User: What surface does this 85-residue minibinder cover on its target, a transmembrane protein from Betaproteobacteria?

Target, possibly a single domain: MPSTHLLDTIALPAGMIWQDEFDWSPAVSAQDYSVTGALIIDAGLRQAGRPITLSANDTRGWSGMTRTKVQALRALAAVPGATYPLQLADGRSFTVAFRPGDEPITARQLWDRELPPADWPYIVTLRLIEI

Starting binder: SRSEIAENLLYASREVLEGALNQVGKYAPSSAPRLRNAVNRSLAFTARIRKKGFGNMSGADRREEAQLKREMAEMVDLMEEVARQ

Predicted structure:
């Protein structure tokens, strides 16, 4: 059975993978030594801001989307302060926003063309954060 | 590369494959029925392999993949011609 990721109401190709799934830790710590030489580890938990970067698989999981879908994603990203539900194809659910400060959407034409029509294929990277 | 793009098309979503067929159908209508057939078979193949698991592909599955990739490479050639308009 095919499965897709779902961002708000927009189906994302199942071949997109979570590139940075394991690059972030909720646990943070600082290490220091006391004046007597004892190791001191301060630890805490991050409360939010986990990155979720969805991009094309580098093997057989590639999928693109049409120009129309890219434009719909850009419209979501253009709403200031908005958050959206994200459901991954494996069933995990998150509340996300488009990542601030960088390009939240990178979209490259599969073949370069000056006047791409609505159904022209793009390869897309989405940069989201968990709220 | 042409081979990488052909593999990407083989595993592409229906949305992307239908868009490519629409463009080819306008540009080279005599090729559209054959490529429609290849697209339909690619979608069925991809659905079957995703259910089966990529690690469980048989030799027959790999031969079918190679044939579909060759047919998608034909689509790539036509789409490159479309892009040059």
């Amino acid at each position: 059975m095919p499965s897709t990721h779902l961002l708000d109401t927009i189906a994302l190709p199942a071949g997109m993978i979570w590139q940075d799934e394991f690059d972030w830790s909720p646990a943070v710590s600082a290490q220091d030594y006391s004046v007597t030489g004892a190791l001191i580890i301060d630890a805490g938990l991050r409360q939010a801001g986990r990155p979720i970067t969805l991009s094309a698989n580098d093997t057989r999981g590639w999928s693109g989307m049409t120009r129309t879908k890219v434009q719909a994603l850009r419209a979501l990203a253009a709403v200031p302060g908005a958050t959206y539900p994200l459901q991954l194809a494996d069933g995990r659910s998150f509340t996300v926003a488009f990542r601030p400060g960088d390009e939240p959407i990178t979209a490259r034409q599969l073949w370069d063309r000056e006047l791409p029509p609505a159904d022209w294929p793009y390869i897309v990277t989405l940069r989201l954060i968990e709220i | 590369s042409r081979s990488e793009i052909a593999e990407n098309l083989l595993y592409a979503s229906r949305e992307v494959l239908e868009g490519a067929l629409n463009q080819v159908g306008k540009y080279a209508p005599s090729s559209a029925p054959r490529l429609r057939n290849a697209v339909n078979r690619s979608l069925a193949f991809t659905a079957r392999i995703r259910k089966k698991g990529f690690g469980n592909m048989s030799g027959a599955d790999r031969r079918e993949e190679a044939q579909l990739k060759r047919e998608m490479a034909e689509m790539v050639d036509l789409m490159e011609e479309v892009a040059r308009q």

Expert: It covers mostly loops, where the target presents aromatic W62, W111 and W120 and charged R60 and D119, along with strand residues G64 to T66 and helical K69. Both the structures and the binding outcomes drawn from them are computed, not measured. Each candidate is compared with the reference, the best design so far, initially the starting binder.

User: Is the binder edit E15L a predicted upgrade over the reference for binding?

Expert: No, it's a large predicted downgrade. In helix 2, E15 forms a salt bridge with target K69 and hydrogen bonds with target T66, including its backbone. Leucine can do neither, which probably explains the loss, though the candidate has no reliable pose to inspect.

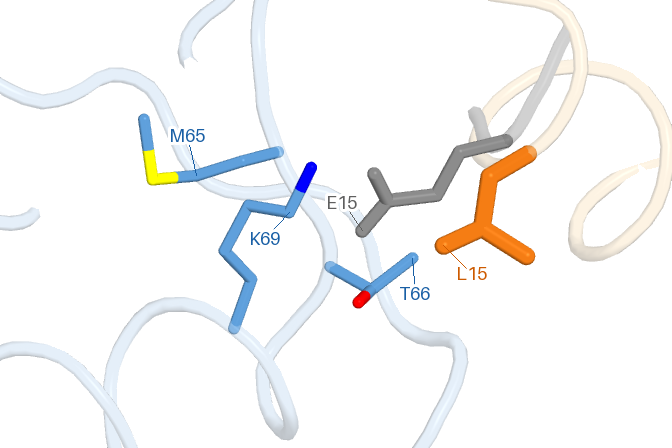
E15L is overlaid on the earlier pose near target M65, T66 and K69, with the old side chain gray, the new orange and target residues blue. Each close-up shows one of several predicted models, with close polar atoms joined by dashes; the text counts only contacts that most of the models share.

User: Is predicted binding lower or higher after L9Q?

Expert: Lower. L9, in helix 1, only grazes target W62 and W111, while glutamine rests against W111. Contacts also appear elsewhere, including a hydrogen bond from binder S13 to the backbone of target G64, so the contacts don't explain the decline.

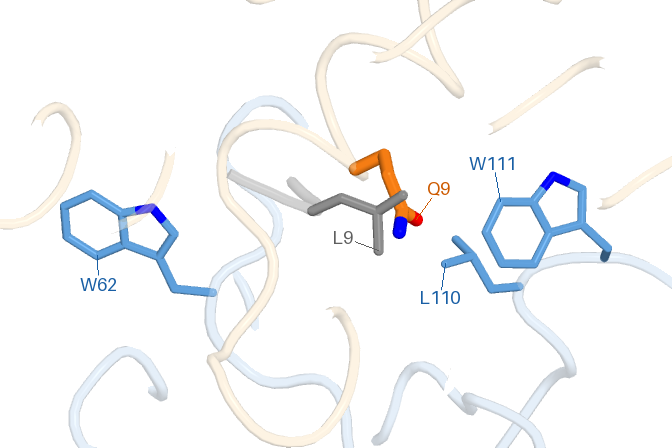
L9Q is shown with target W62, L110 and W111.

User: In terms of binding, is S13D an improvement or a regression?

Expert: A predicted improvement, and it becomes the reference. The loop serine hardly reaches target G64, whereas aspartate lies against target P13. Binder L9 and V16 also gain packing with target W62. No salt bridge appears, so the benefit may come from better seating of this region.

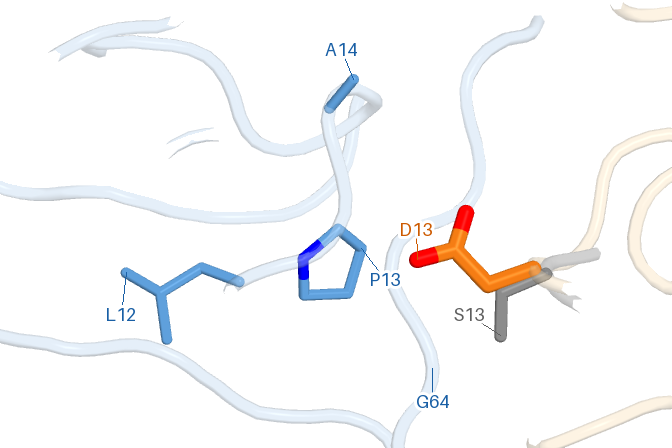
S13D is shown with target L12, P13, A14 and G64.

User: Is binding enhanced by A20V?

Expert: No, it's predicted to be essentially unaltered, so alanine stays. A20, in helix 2, has no consistent target partner. Valine just brushes target W111 and P121, while binder E80 loses its packing against that tryptophan.

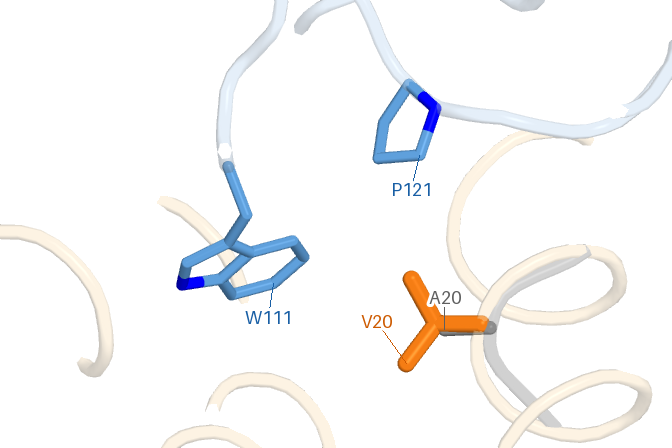
A20V appears beside target W111 and P121.

User: Is V82I an upgrade over the reference?

Expert: No, it's a sideways move in the predictions, and valine stays. Both side chains lean on target W120 from helix 4, so the extra carbon seems to add little.

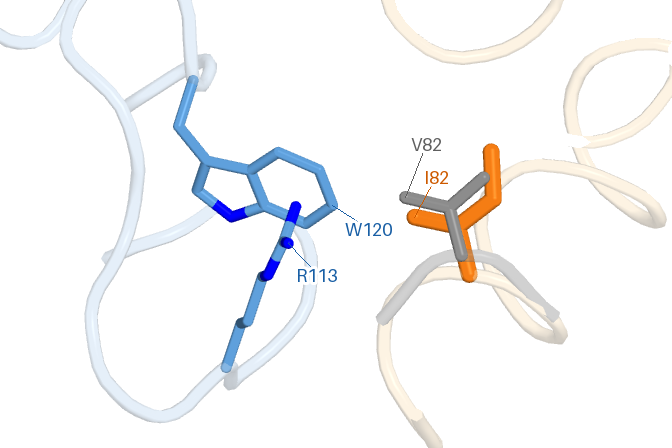
V82I is drawn with target R113 and W120.

User: Is modelled binding lower or higher after F54L?

Expert: Neither; it's essentially the same, and F54 stays. This loop phenylalanine lies against target R60, while leucine meets target W62 instead, perhaps an even trade.

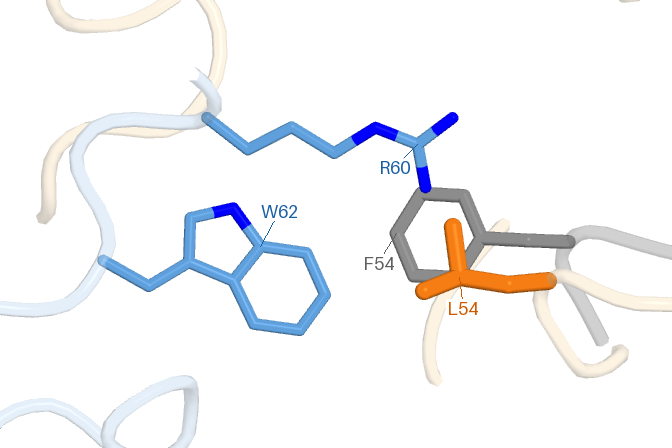
F54L is shown with target R60 and W62.

User: Is R50E an improvement or a regression in predicted binding?

Expert: Neither; it performs on par and isn't kept. From helix 3, arginine skims target A14, G15 and G61, and glutamate skims target P2. Such marginal contact may be why reversing the charge is tolerated, even though binder L9 and Y11 lose their packing with target W62 and R60, respectively.

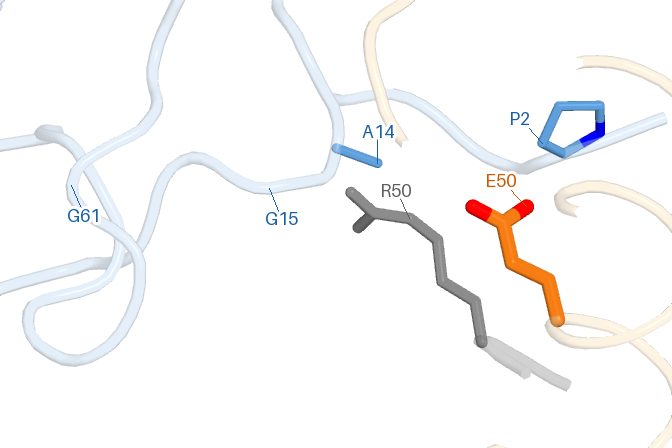
R50E appears with target P2, A14, G15 and G61.

User: Does E7D enhance binding?

Expert: No, computed binding is essentially unaltered, so E7 stays. The shorter aspartate gives up helix 1's salt bridge to target R60, and binder L9 loses its packing with target W62. That bridge appears dispensable here.

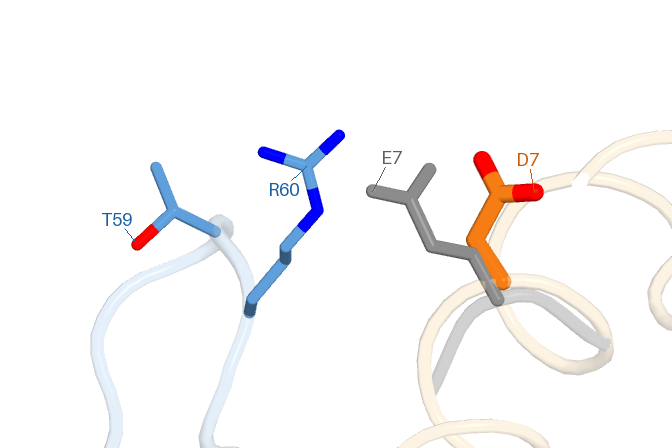
E7D is drawn beside target T59 and R60.

User: Is V16F an upgrade for binding?

Expert: No, it's a predicted downgrade. V16, in helix 2, nestles against target W62, G64 and M65. Phenylalanine keeps these and adds target P121, but binder I5, E7 and N8 lose their respective contacts with target W111, R60 and W62. Binder R2 and E4 also approach like charges, target R108 and D58. The bulky ring may be shifting how helix 1 sits.

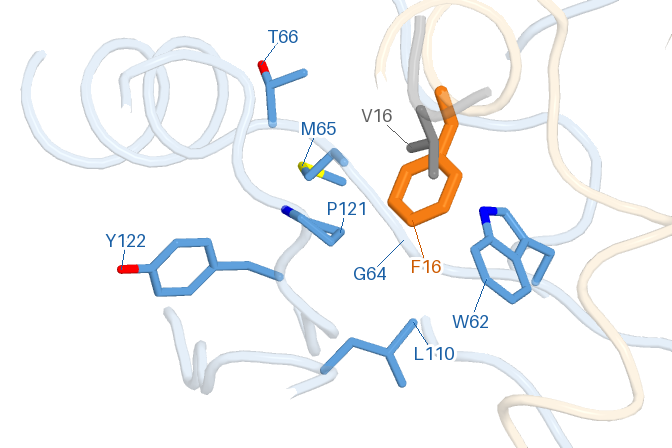
V16F is shown among target W62, G64, M65, T66, L110, P121 and Y122.

User: Is binding lower or higher after A83R?

Expert: Much lower, by prediction. A83, in helix 4, sits against target W120. Arginine meets target W111 and D112 instead, while binder E65 loses its salt bridge to target R60 and binder L9 its packing with target W62. A long, charged side chain probably fits poorly where a methyl group sits.

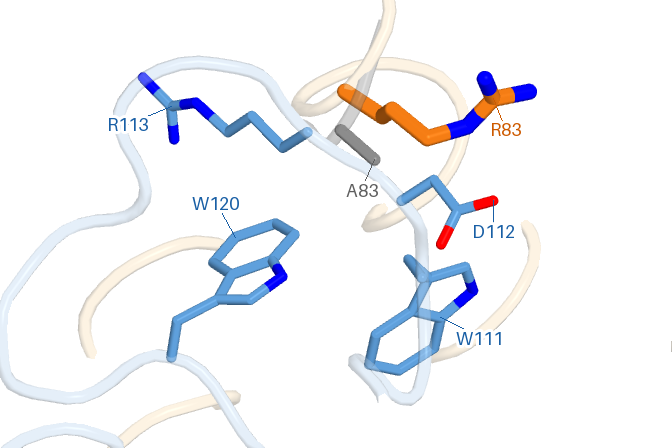
A83R appears with target W111, D112, R113 and W120.

User: For binding, is E4R an improvement or a regression?

Expert: A predicted improvement, making S13D/E4R the reference. E4, in helix 1, has no lasting target contact, and arginine comes only lightly against target D58. Replacing a negative charge with a positive one near that aspartate plausibly helps, although binder L9 and V16 lose packing with target W62 and G64, respectively.

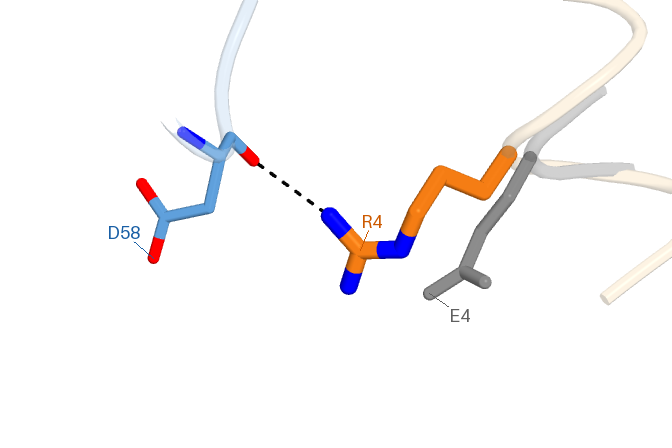
E4R is drawn with target D58.

User: Is modelled binding enhanced by A12G?

Expert: No, it's essentially unaltered, and alanine stays. Without its methyl group, this loop position goes from resting on target W62 to grazing it. Binder V16 regains target G64 while binder E15 loses packing with target T66, changes that may balance out.

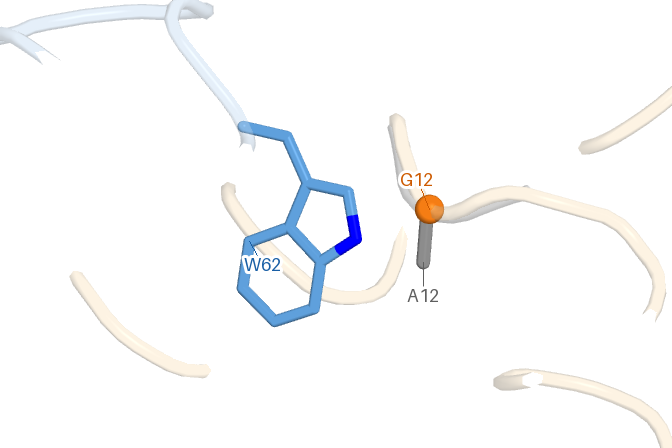
A12G is shown beside target W62.

User: Is M79V an upgrade over the reference?

Expert: No, it's a large downgrade in predicted binding. M79, in helix 4, touches target W111 and W120, and so does valine. Binder V82 loses target W120, while binder L9 gains target W111. These shifts hardly explain so large a drop, but short, branched valine may fill the space less well than flexible methionine, and it generally suits helices less.

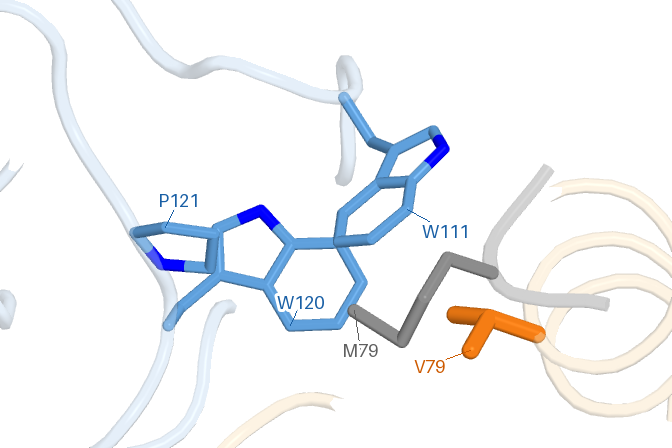
M79V appears with target W111, W120 and P121.

User: Is computed binding lower or higher after F54Y?

Expert: Neither; it's about the same, so F54 remains. Either ring lies against target R60, and the hydroxyl gains no partner. Together with the leucine candidate, this suggests a tolerant loop position.

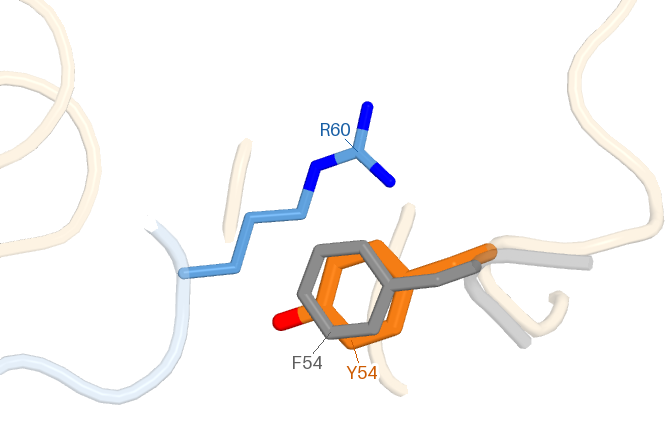
F54Y is drawn beside target R60.

User: Is E65H an improvement or a regression?

Expert: Neither; it's predicted to bind on par, and E65 stays. The salt bridge from helix 4 to target R60 disappears, and histidine finds no stable contact. As with binder E7, an individual bridge to that arginine seems to matter little, perhaps because water competes for the charges.

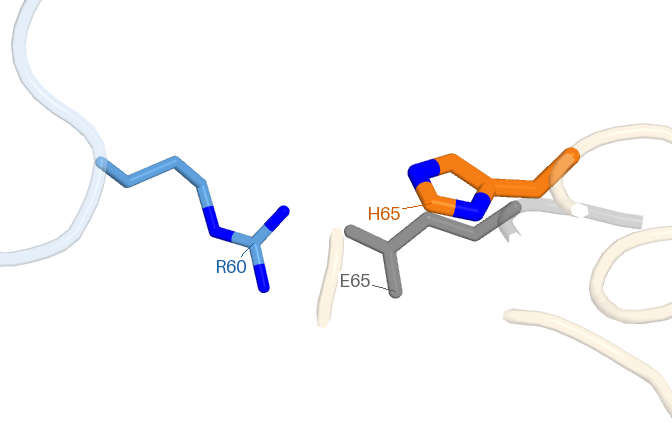
E65H is shown with target R60.

User: With E4R now in the reference, does A83R enhance binding?

Expert: No, predicted binding is greatly diminished. This time arginine keeps alanine's contact with target W120 and adds target W111, which also gains a hydrogen bond from binder E80. These gains don't explain the loss, but both arginine candidates fit the idea that this end of helix 4 tolerates bulk or positive charge poorly.

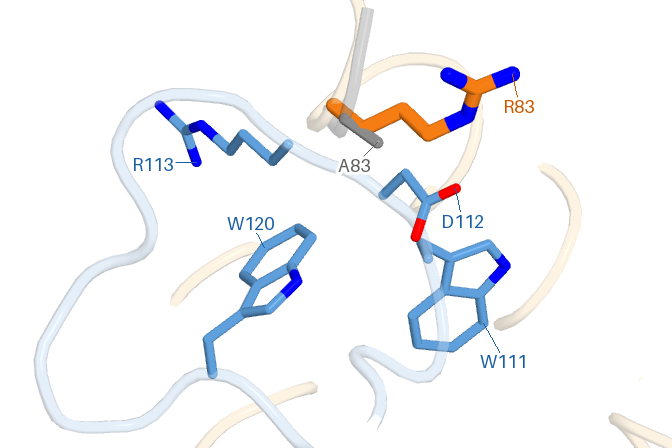
A83R is drawn among target W111, D112, R113 and W120.

User: Is Q23Y an upgrade for binding?

Expert: No, it's a steep predicted downgrade. From helix 2, Q23 hydrogen bonds to target D119 and rests against target W120. The candidate cannot be placed with confidence, so its contacts are unknown. A rigid tyrosine ring probably cannot reproduce the fit of the slimmer amide.

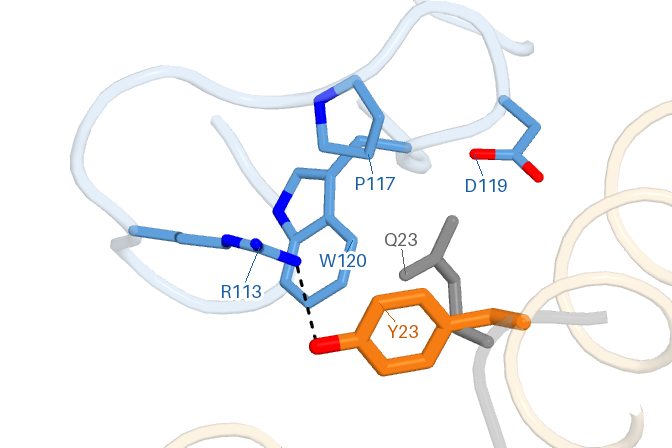
Q23Y is shown with target R113, P117, D119 and W120.

User: Which design is best overall?

Expert: The E4R/S13D candidate, which is predicted to bind far better than the start, with moderate confidence in its modelled interface.

Its sequence is: SRSRIAENLLYADREVLEGALNQVGKYAPSSAPRLRNAVNRSLAFTARIRKKGFGNMSGADRREEAQLKREMAEMVDLMEEVARQ

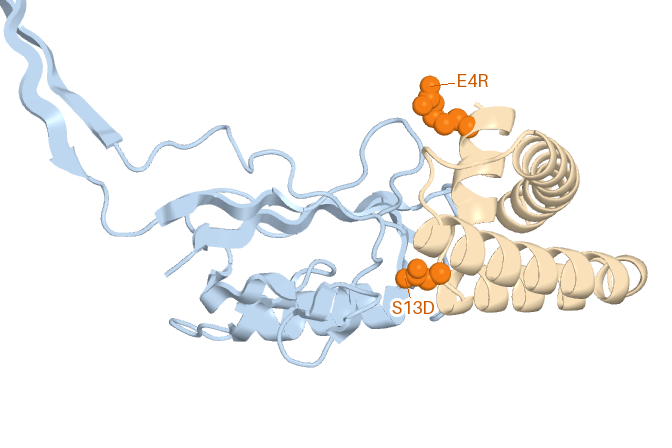
The whole final complex shows the target in pale blue and the binder in pale orange, with the E4R/S13D side chains as orange spheres.

User: What does this target want from a binder?

Expert: The predictions favor matched polar groups on binder helix 2: glutamate at 15 for target T66 and K69, and glutamine at 23 for target D119 and W120. On helix 4, they favor methionine at 79 against target W111 and W120, and small alanine at 83 against the latter. These positions appear to carry the interface, though each is judged against just one alternative. Also favored are compact valine at binder position 16, aspartate at 13 beside target P13, and arginine at 4 near target D58.

Binder positions 7, 12, 20, 50, 54, 65 and 82 accept the edits tried with little predicted effect. The predictions argue against removing the charge and hydrogen bonding at 15, placing aromatic rings at 16 or 23, or using glutamine at 9, valine at 79 or arginine at 83, even where such edits add contacts.